# Nanobody design review: 7,8-dihydroneopterin aldolase

## The starting interface

The target was bacterial 7,8-dihydroneopterin aldolase, an enzyme of folate biosynthesis, and the binder was a nanobody (VHH). All complex structures were predictions, and effects on binding were computed from them rather than measured.

Target sequence: MNSLFKTITGGSRQTQVESITPFSSVVANKTSKIFIKDLELNMLIGVLDEEKTSKQRVIVNIEMDVEPNTQWQKDSISDVVSYADVIERVQMIANADHINLVETLVEKIAEATLSFPSVLSARVNVQKPDIISNTQSVGAEIFVEKR

Starting nanobody: EVQLLESGGGLVQAGDSLRLSCAASGRTYLIYAMGWFRQAPGKEREFVAAIRIFRPRTYYADSVKGRFTISRDNAKNTVYLQMNSLKPEDTAIYYCAAKVIADDDGILEAEGYDYWGQGTQVTVSS

This is the structural model for those sequences.
């Protein structure tokens, strides 16, 4: 909270007459989210024999809380997380070593996502939509914050 | 953890070439960039070259531009430093390093790197 901005509007309770206060002067704290929805991978994952030899569809969803962007008023590209960079990182993980458990994949993706300095938290959801009949998908989700 | 293993150092004559290798293992999916640094006796560790893994880009110290080439074998998680036209001034212990923090800040500085190899000696005799 910034008491200076309250003072700009009058410094007193409801007696401030100006209504042109910029959005930035009334916002004490904000968080921003960046998301990747339904990223489809074709990869080797799982412990079943057919999963070890045949690729399957995997659907990844990532939500990230990021540091407030102080340059929002400039409409400029700065040192913010690029979802394209996160997607490339996820694709490299998917194409590397075989992964046995969806839980391992969510943890690797979360670790890689948190390696971006501006990322404060990551919620990572991984689904296998084709492996179990009578379900739309099975999978795992993790939420991890930086300390 | 990321582990780095350098190889390819040795004793050569001025004008010769030498190729250093750095094999990364462990949690290599976290590596954003890999670099080479060197330290001669009595001097501070200095930047030599780096390669960014994402949106690939190479970086070189002015003292080695045109003589050294950094490259990467994506399939093997291995980075190479091809050193041509070696000079006695290139004599140093060469260290491989890996940067995990996913930004370009510090890519030319030792403080920007999170994991380090043991180093390999390169000696260039006149």
């Amino acid at each position: 909270m910034n008491s200076l901005f309250k003072t700009i509007t009058g410094g007193s309770r409801q007696t401030q007459v100006e209504s042109i206060t910029p959005f930035s002067s009334v916002v004490a704290n904000k968080t921003s989210k960046i998301f990747i929805k339904d990223l489809e991978l074709n990869m080797l994952i799982g412990v079943l024999d057919e999963e070890k030899t045949s690729k399957q569809r995997v659907i990844v969803n990532i939500e990230m809380d990021v540091e407030p962007n102080t340059q929002w008023q400039k409409d400029s590209i700065s040192d913010v997380v690029s979802y394209a960079d996160v997607i490339e990182r996820v694709q490299m993980i998917a194409n590397a070593d075989h992964i046995n458990l969806v839980e391992t994949l969510v943890e690797k993706i979360a670790e890689a996502t948190l390696s971006f300095p501006s990322v404060l938290s990551a919620r990572v959801n991984v689904q296998k939509p084709d492996i179990i009949s009578n379900t739309q998908s099975v999978g795992a989700e993790i939420f991890v914050e930086k300390r | 953890e990321v582990q780095l293993l350098e190889s390819g150092g040795g004793l050569v004559q001025a004008g010769d070439s030498l190729r250093l290798s750095c094999a990364a293992s462990g949690r290599t999916y976290l590596i954003y960039a890999m670099g080479w640094f060197r330290q001669a006796p009595g001097k501070e560790r200095e930047f030599v070259a780096a390669i960014r893994i994402f949106r690939p880009r190479t970086y070189y110290a002015d003292s080695v531009k045109g003589r050294f080439t950094i490259s990467r074998d994506n399939a093997k998680n291995t980075v190479y430093l091809q050193m041509n036209s070696l000079k006695p001034e290139d004599t140093a212990i060469y260290y491989c390093a890996a940067k995990v923090i996913a930004d370009d800040d510090g890519i030319l500085e030792a403080e920007g790197y999170d994991y380090w190899g043991q180093g390999t000696q390169v000696t260039v005799s006149s």

Residues were numbered sequentially along each chain, without an antibody numbering scheme.

The starting design sat against a mostly helical surface and an adjoining loop. In the binder's CDR1, R27 formed a salt bridge with target E111, Y29 lay against target I93 and K108 while hydrogen bonding to E111, and L30 rested on target E111 and A112. In CDR2, I53 touched target M92, F54 covered target E88, R89 and M92, and R55 paired with target D85. In CDR3, I101 and D103 met target P117, while A102 leaned on target F116 and shared a main-chain hydrogen bond with target S115.

Each variant was built on the best design so far, the incumbent, and compared with it.

## CDR1 at target I93, K108 and E111

The first variant combined Y29V with V100T. Binder Y29 had spanned target I93, K108 and E111, whereas V100 in CDR3 had only grazed target S115. Predicted affinity was far lower, and the pair was dropped. The nanobody could not be placed reliably, so there were no new contacts to read. Losing the tyrosine's ring and hydroxyl was a plausible cause, though this variant did not separate the edits.

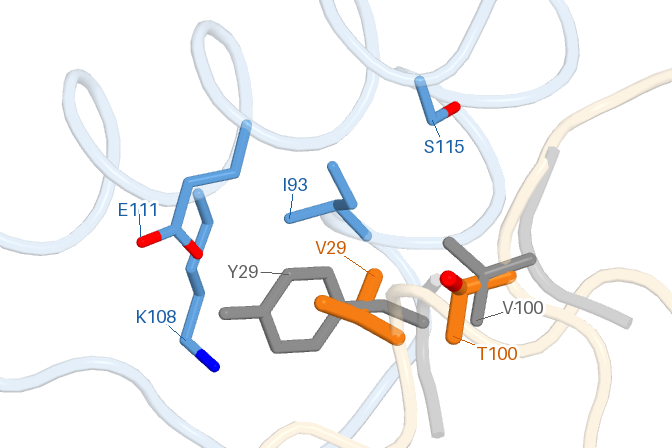
Y29V and V100T near target I93, K108, E111 and S115, with old side chains in gray, new ones in orange and target residues in blue. Dashes in these pictures mark polar contacts in a single prediction; the description keeps to bonds found in a majority of the models.

Y29L, made alone, put a branched hydrocarbon where the tyrosine had lain against target I93 and K108 and bonded to E111. It was predicted to be strongly deleterious and was not kept. No dependable binding geometry emerged. Leucine has neither a flat ring nor a polar tip, which suggested that hydrophobicity alone was insufficient here.

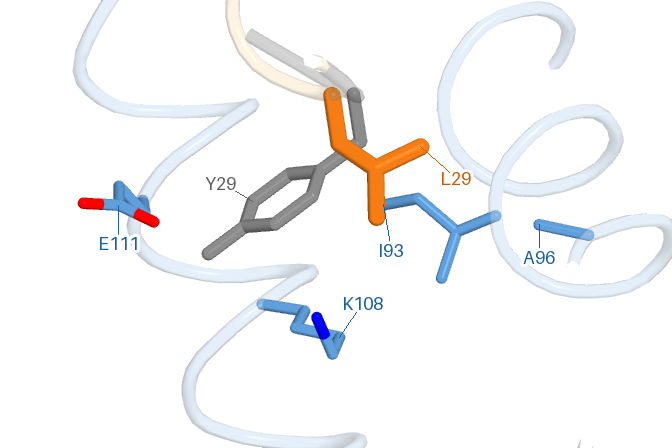
Y29L beside target I93, A96, K108 and E111.

## The acidic target residues E111 and D85

R27K and R55H replaced the binder arginines that had formed salt bridges with target E111 and D85, respectively. Predicted binding was essentially unchanged, and the starting design remained the incumbent. K27 preserved the bridge and also lay against E111, while H55 hydrogen bonded to D85. Each acid still had a polar partner, which probably explained the tolerance.

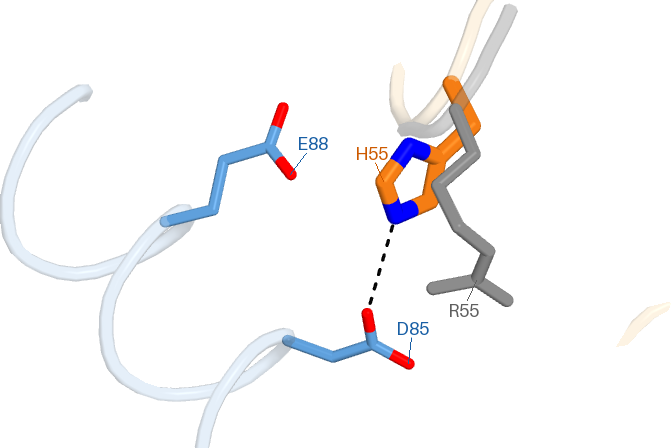
R55H with target D85 and E88.

R55W exchanged the charged partner of target D85 for a bulky aromatic residue. The edit was predicted to be neutral and was not carried forward. W55 lost the salt bridge and settled against target I77. Elsewhere, binder Y29 and L30 gained backbone hydrogen bonds to target R89, binder F54 reached target D85, and L30 lost touch with target A112. The new contacts may have offset the losses, or the bridge may have contributed little.

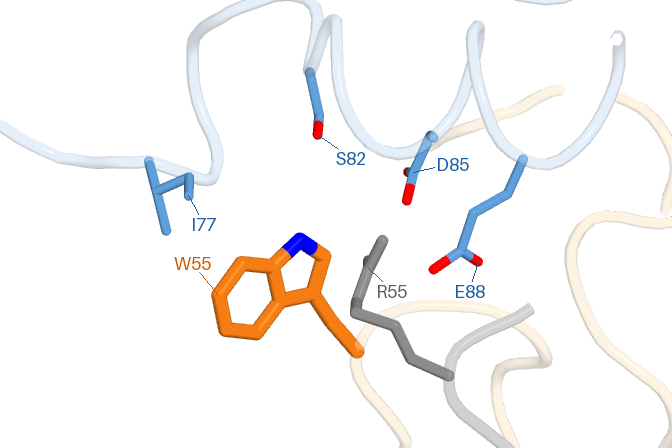
R55W among target I77, S82, D85 and E88.

## CDR1 and CDR2 across the helical face

Y29R placed a long, positively charged side chain where the tyrosine had met target I93, K108 and E111. Predicted binding was sharply reduced, so the tyrosine stayed. The modelled complex was too uncertain to assign contacts. Arginine could in principle have paired with E111, but its flexibility and the like charge of K108 may have made it a poor substitute for the ring.

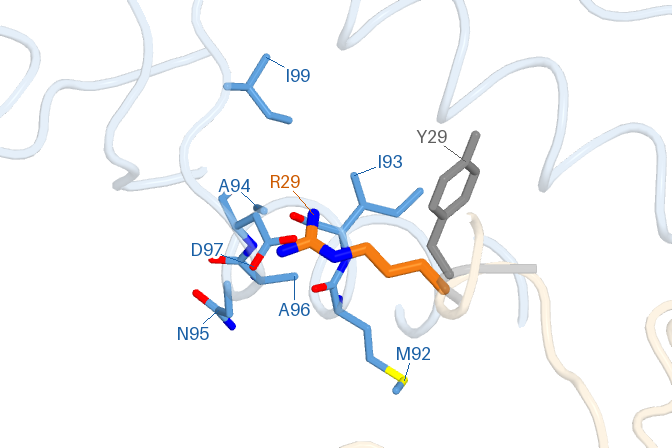
Y29R laid onto the earlier design's pose, with nearby target residues including M92, I93, A96 and D97.

F54I came together with A102L in CDR3. Binder F54 had covered target E88, R89 and M92, and A102 had touched target F116 while bonding to the backbone of target S115. This combination was predicted to be very harmful and was discarded. It gave no trustworthy docked arrangement. Either removing the aromatic ring or crowding the target loop with leucine could have been responsible.

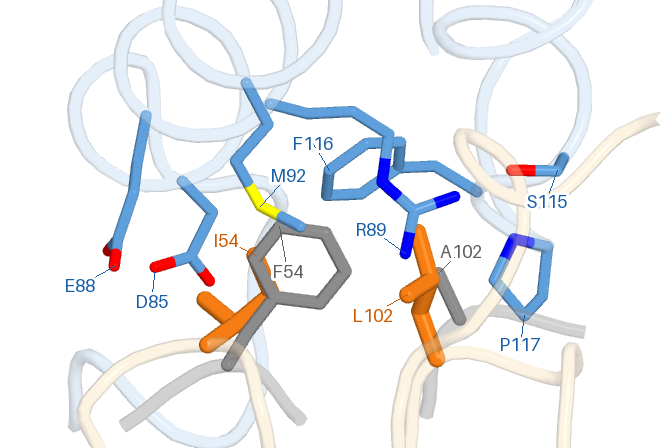
F54I and A102L with target D85, E88, R89, M92, S115, F116 and P117.

F54I was then made alone, again removing the ring that had rested on target E88, R89 and M92. Predicted affinity was higher, and this variant became the incumbent. I54 kept E88 and R89 but traded M92 for target D85, and binder A102 gained packing against target S115. The compact, branched side chain may have fitted better along the hydrocarbon portions of these charged residues. By comparison, A102L was the likely source of the preceding loss.

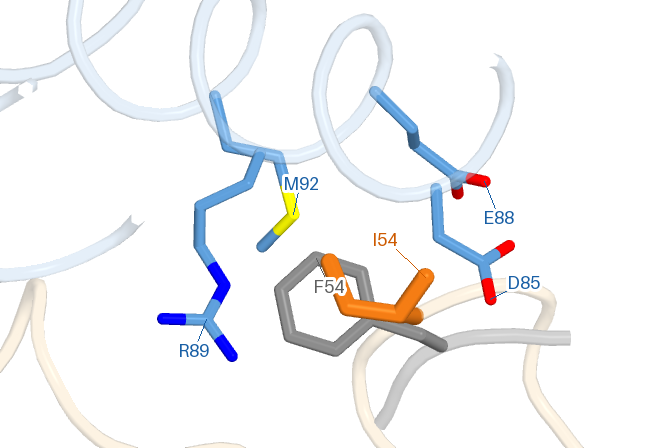
F54I against target D85, E88, R89 and M92.

Y29N substituted a short amide for the tyrosine, which in this incumbent pressed against target I93, K108 and E111 and hydrogen bonded to E111. The result was a much lower predicted affinity, and the edit was rejected. Yet N29 still touched I93 and K108 and bonded to E111. It also formed a backbone hydrogen bond with target R89 and a hydrogen bond to the main chain of K108. These contacts did not explain the loss, although the ring's broader surface may have mattered.

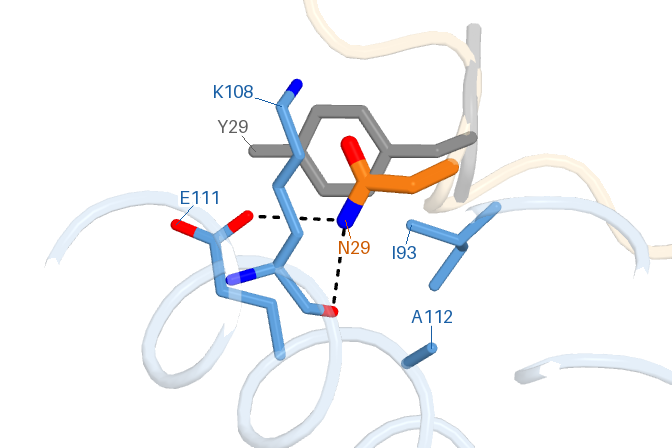
Y29N with target I93, K108, E111 and A112.

I53L moved the branch point of the CDR2 side chain that had rested on target M92. It was predicted to be harmless but offered no gain, leaving the incumbent in place. L53 only brushed target E88 and M92, which suggested that close packing from this position contributed little.

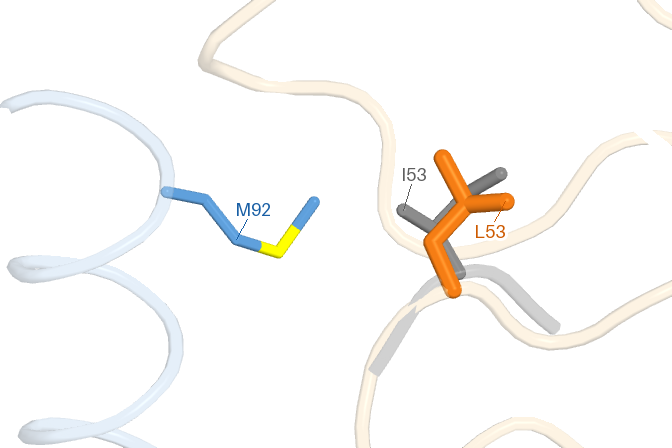
I53L next to target M92.

## Around target P117 and E111

D103N removed the negative charge from a CDR3 residue lying against target P117. Predicted binding was about the same, and the aspartate was retained. N103 made the same contact, as might be expected of a similarly shaped side chain facing an uncharged proline.

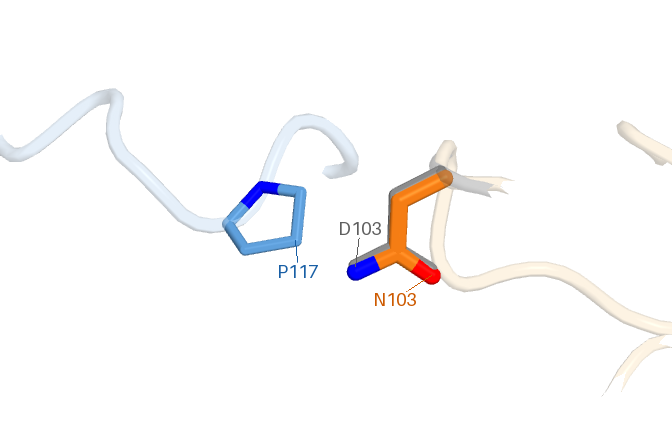
D103N beside target P117.

L30H and I101Y introduced polar aromatic rings where binder L30 had touched target E111 and binder I101 had touched target P117. Together they were predicted to be highly deleterious, and neither was kept. The nanobody's placement became uncertain. One or both rings may have fitted poorly where an aliphatic side chain had sat, but their effects could not be separated.

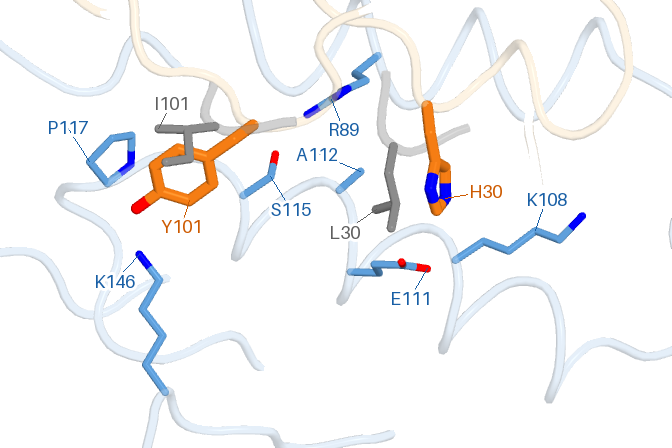
L30H and I101Y with target residues including R89, E111, A112, S115 and P117.

Y29R was paired with L30I, altering both the tyrosine that spanned target I93, K108 and E111 and the neighbouring leucine on E111. Predicted affinity fell far below that of the incumbent, which stood. No reliable contacts could be drawn from the model. Y29R had already produced a large predicted loss alone, so the variant revealed little about isoleucine at binder position 30.

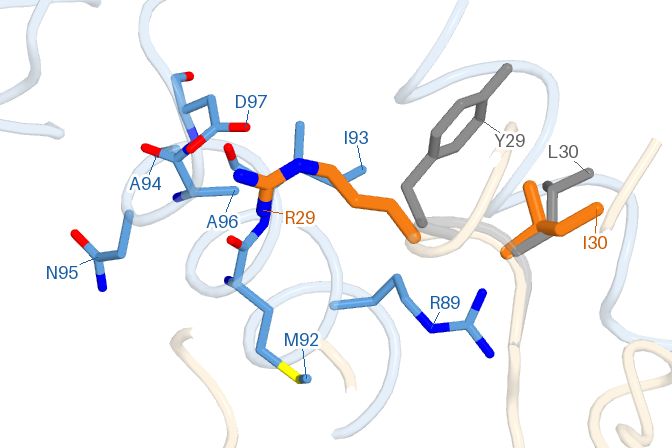
Y29R and L30I laid onto the earlier design's pose, near target residues including R89, M92, I93 and A96.

The next variant joined R27K with I53H in CDR2. Binder R27 had been salt bridged to target E111, and I53 had leaned on target M92. Predicted binding was improved, and both edits joined F54I in the incumbent. K27 maintained the bridge, while H53 made only glancing contact with target E88 and M92. The contacts offered no clear explanation. R27K had earlier been part of a pair predicted to be neutral, but neither edit was tested alone, so the credit belonged to the combination.

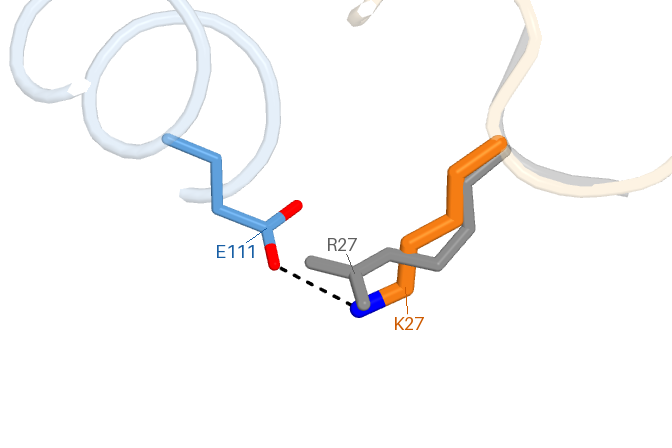
R27K facing target E111.

## CDR3 and CDR1 around the interface rim

V100T, now alone, replaced a methyl group with a hydroxyl on the binder residue that had skimmed target S115. The change was predicted to be neutral and was not adopted. T100 remained just as marginal a contact. Although the background differed, this supported Y29V as the main cause of the first variant's loss.

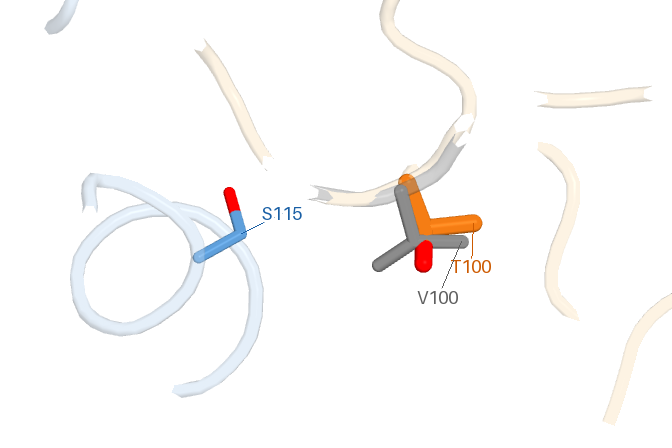
V100T near target S115.

D105Y put an aromatic ring at a CDR3 position with no persistent target contact. It left predicted binding unchanged, and the incumbent held. Y105 found no steady partner either, so the added surface apparently went unused.

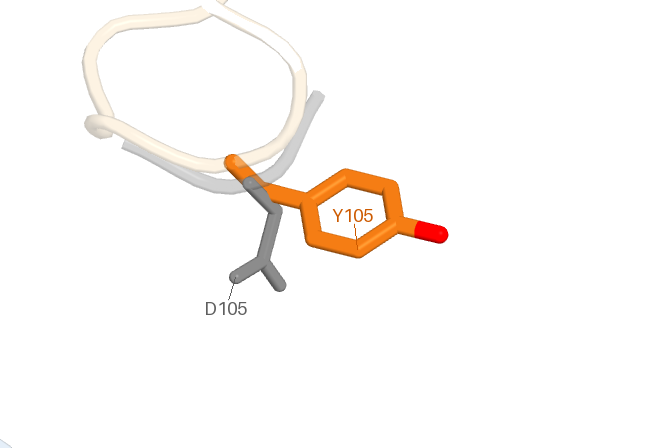
D105Y, with no target residue close enough to be drawn.

A33S in CDR1 was combined with D105Y, and neither original residue had consistently touched the target. The pair was predicted to be harmless, without any advantage that would carry it forward. S33 and Y105 likewise stayed out of regular contact, which probably accounted for the lack of effect.

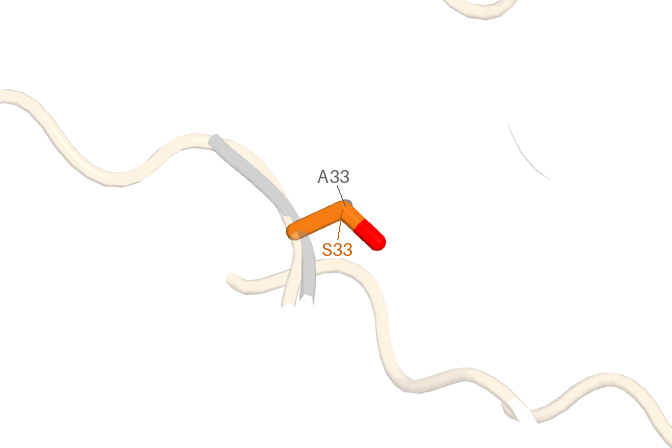
A33S, with no target residue within drawing distance.

K27R and D104E restored arginine in place of the lysine paired with target E111 and lengthened a CDR3 acid that had no stable target contact. Predicted affinity was lower, so K27 and D104 stayed. R27 still formed the salt bridge, but binder A102 lost its packing against target S115. The result was compatible with a preference for lysine in this background, though D104E might instead have shifted CDR3.

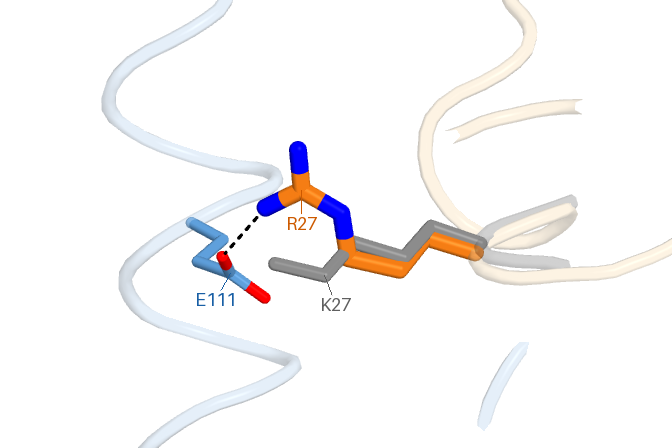
K27R opposite target E111.

A110P introduced a backbone-restricting proline at a CDR3 position that had not steadily engaged the target. Its predicted effect was neutral, and the alanine remained. P110 also made no lasting contact, and the loop appeared to accommodate it.

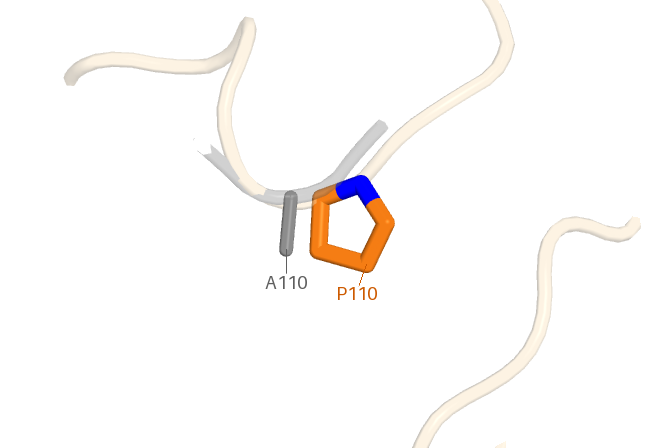
A110P, with no target residue near enough to appear.

## The resulting interface

The best design overall carried R27K, I53H and F54I. Its predicted binding was greatly improved over the start, although confidence in the modelled interface was only moderate.

Final nanobody: EVQLLESGGGLVQAGDSLRLSCAASGKTYLIYAMGWFRQAPGKEREFVAAIRHIRPRTYYADSVKGRFTISRDNAKNTVYLQMNSLKPEDTAIYYCAAKVIADDDGILEAEGYDYWGQGTQVTVSS

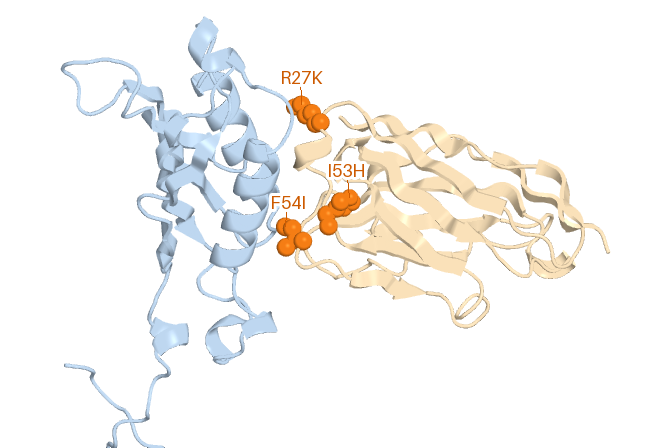
The whole final complex, with the target in pale blue, the binder in pale orange and side chains that differ from the start as orange spheres.

## What the target surface favored

The predictions most clearly favored tyrosine at binder position 29, lying across target I93 and K108 and hydrogen bonding to E111. Leucine, arginine and asparagine each greatly reduced predicted binding, as did a pair containing valine. A broad ring with a polar tip seemed to suit the site, though no other aromatic residue was tried. Beside it, the best design presented a positive charge to target E111 through K27 and an aliphatic surface to E111 and A112 through L30.

In CDR2, the predictions favored isoleucine over phenylalanine at position 54, against target D85, E88 and R89. H53 was predicted to be beneficial in combination with K27, despite making little contact. Position 55 was permissive, accepting tryptophan or, alongside R27K, histidine in place of the arginine that paired with target D85.

At the target's S115 to P117 loop, the predictions favored keeping the small alanine at binder position 102, probably because it let the backbones approach and hydrogen bond. Binder I101 and either aspartate or asparagine at 103 supplied the contact with P117. The edits tried at binder positions 33, 100, 105 and 110 brought no predicted gain. The changes the predictions most strongly disfavored were the tested replacements of Y29, leucine at 102, and the combination of L30H with I101Y.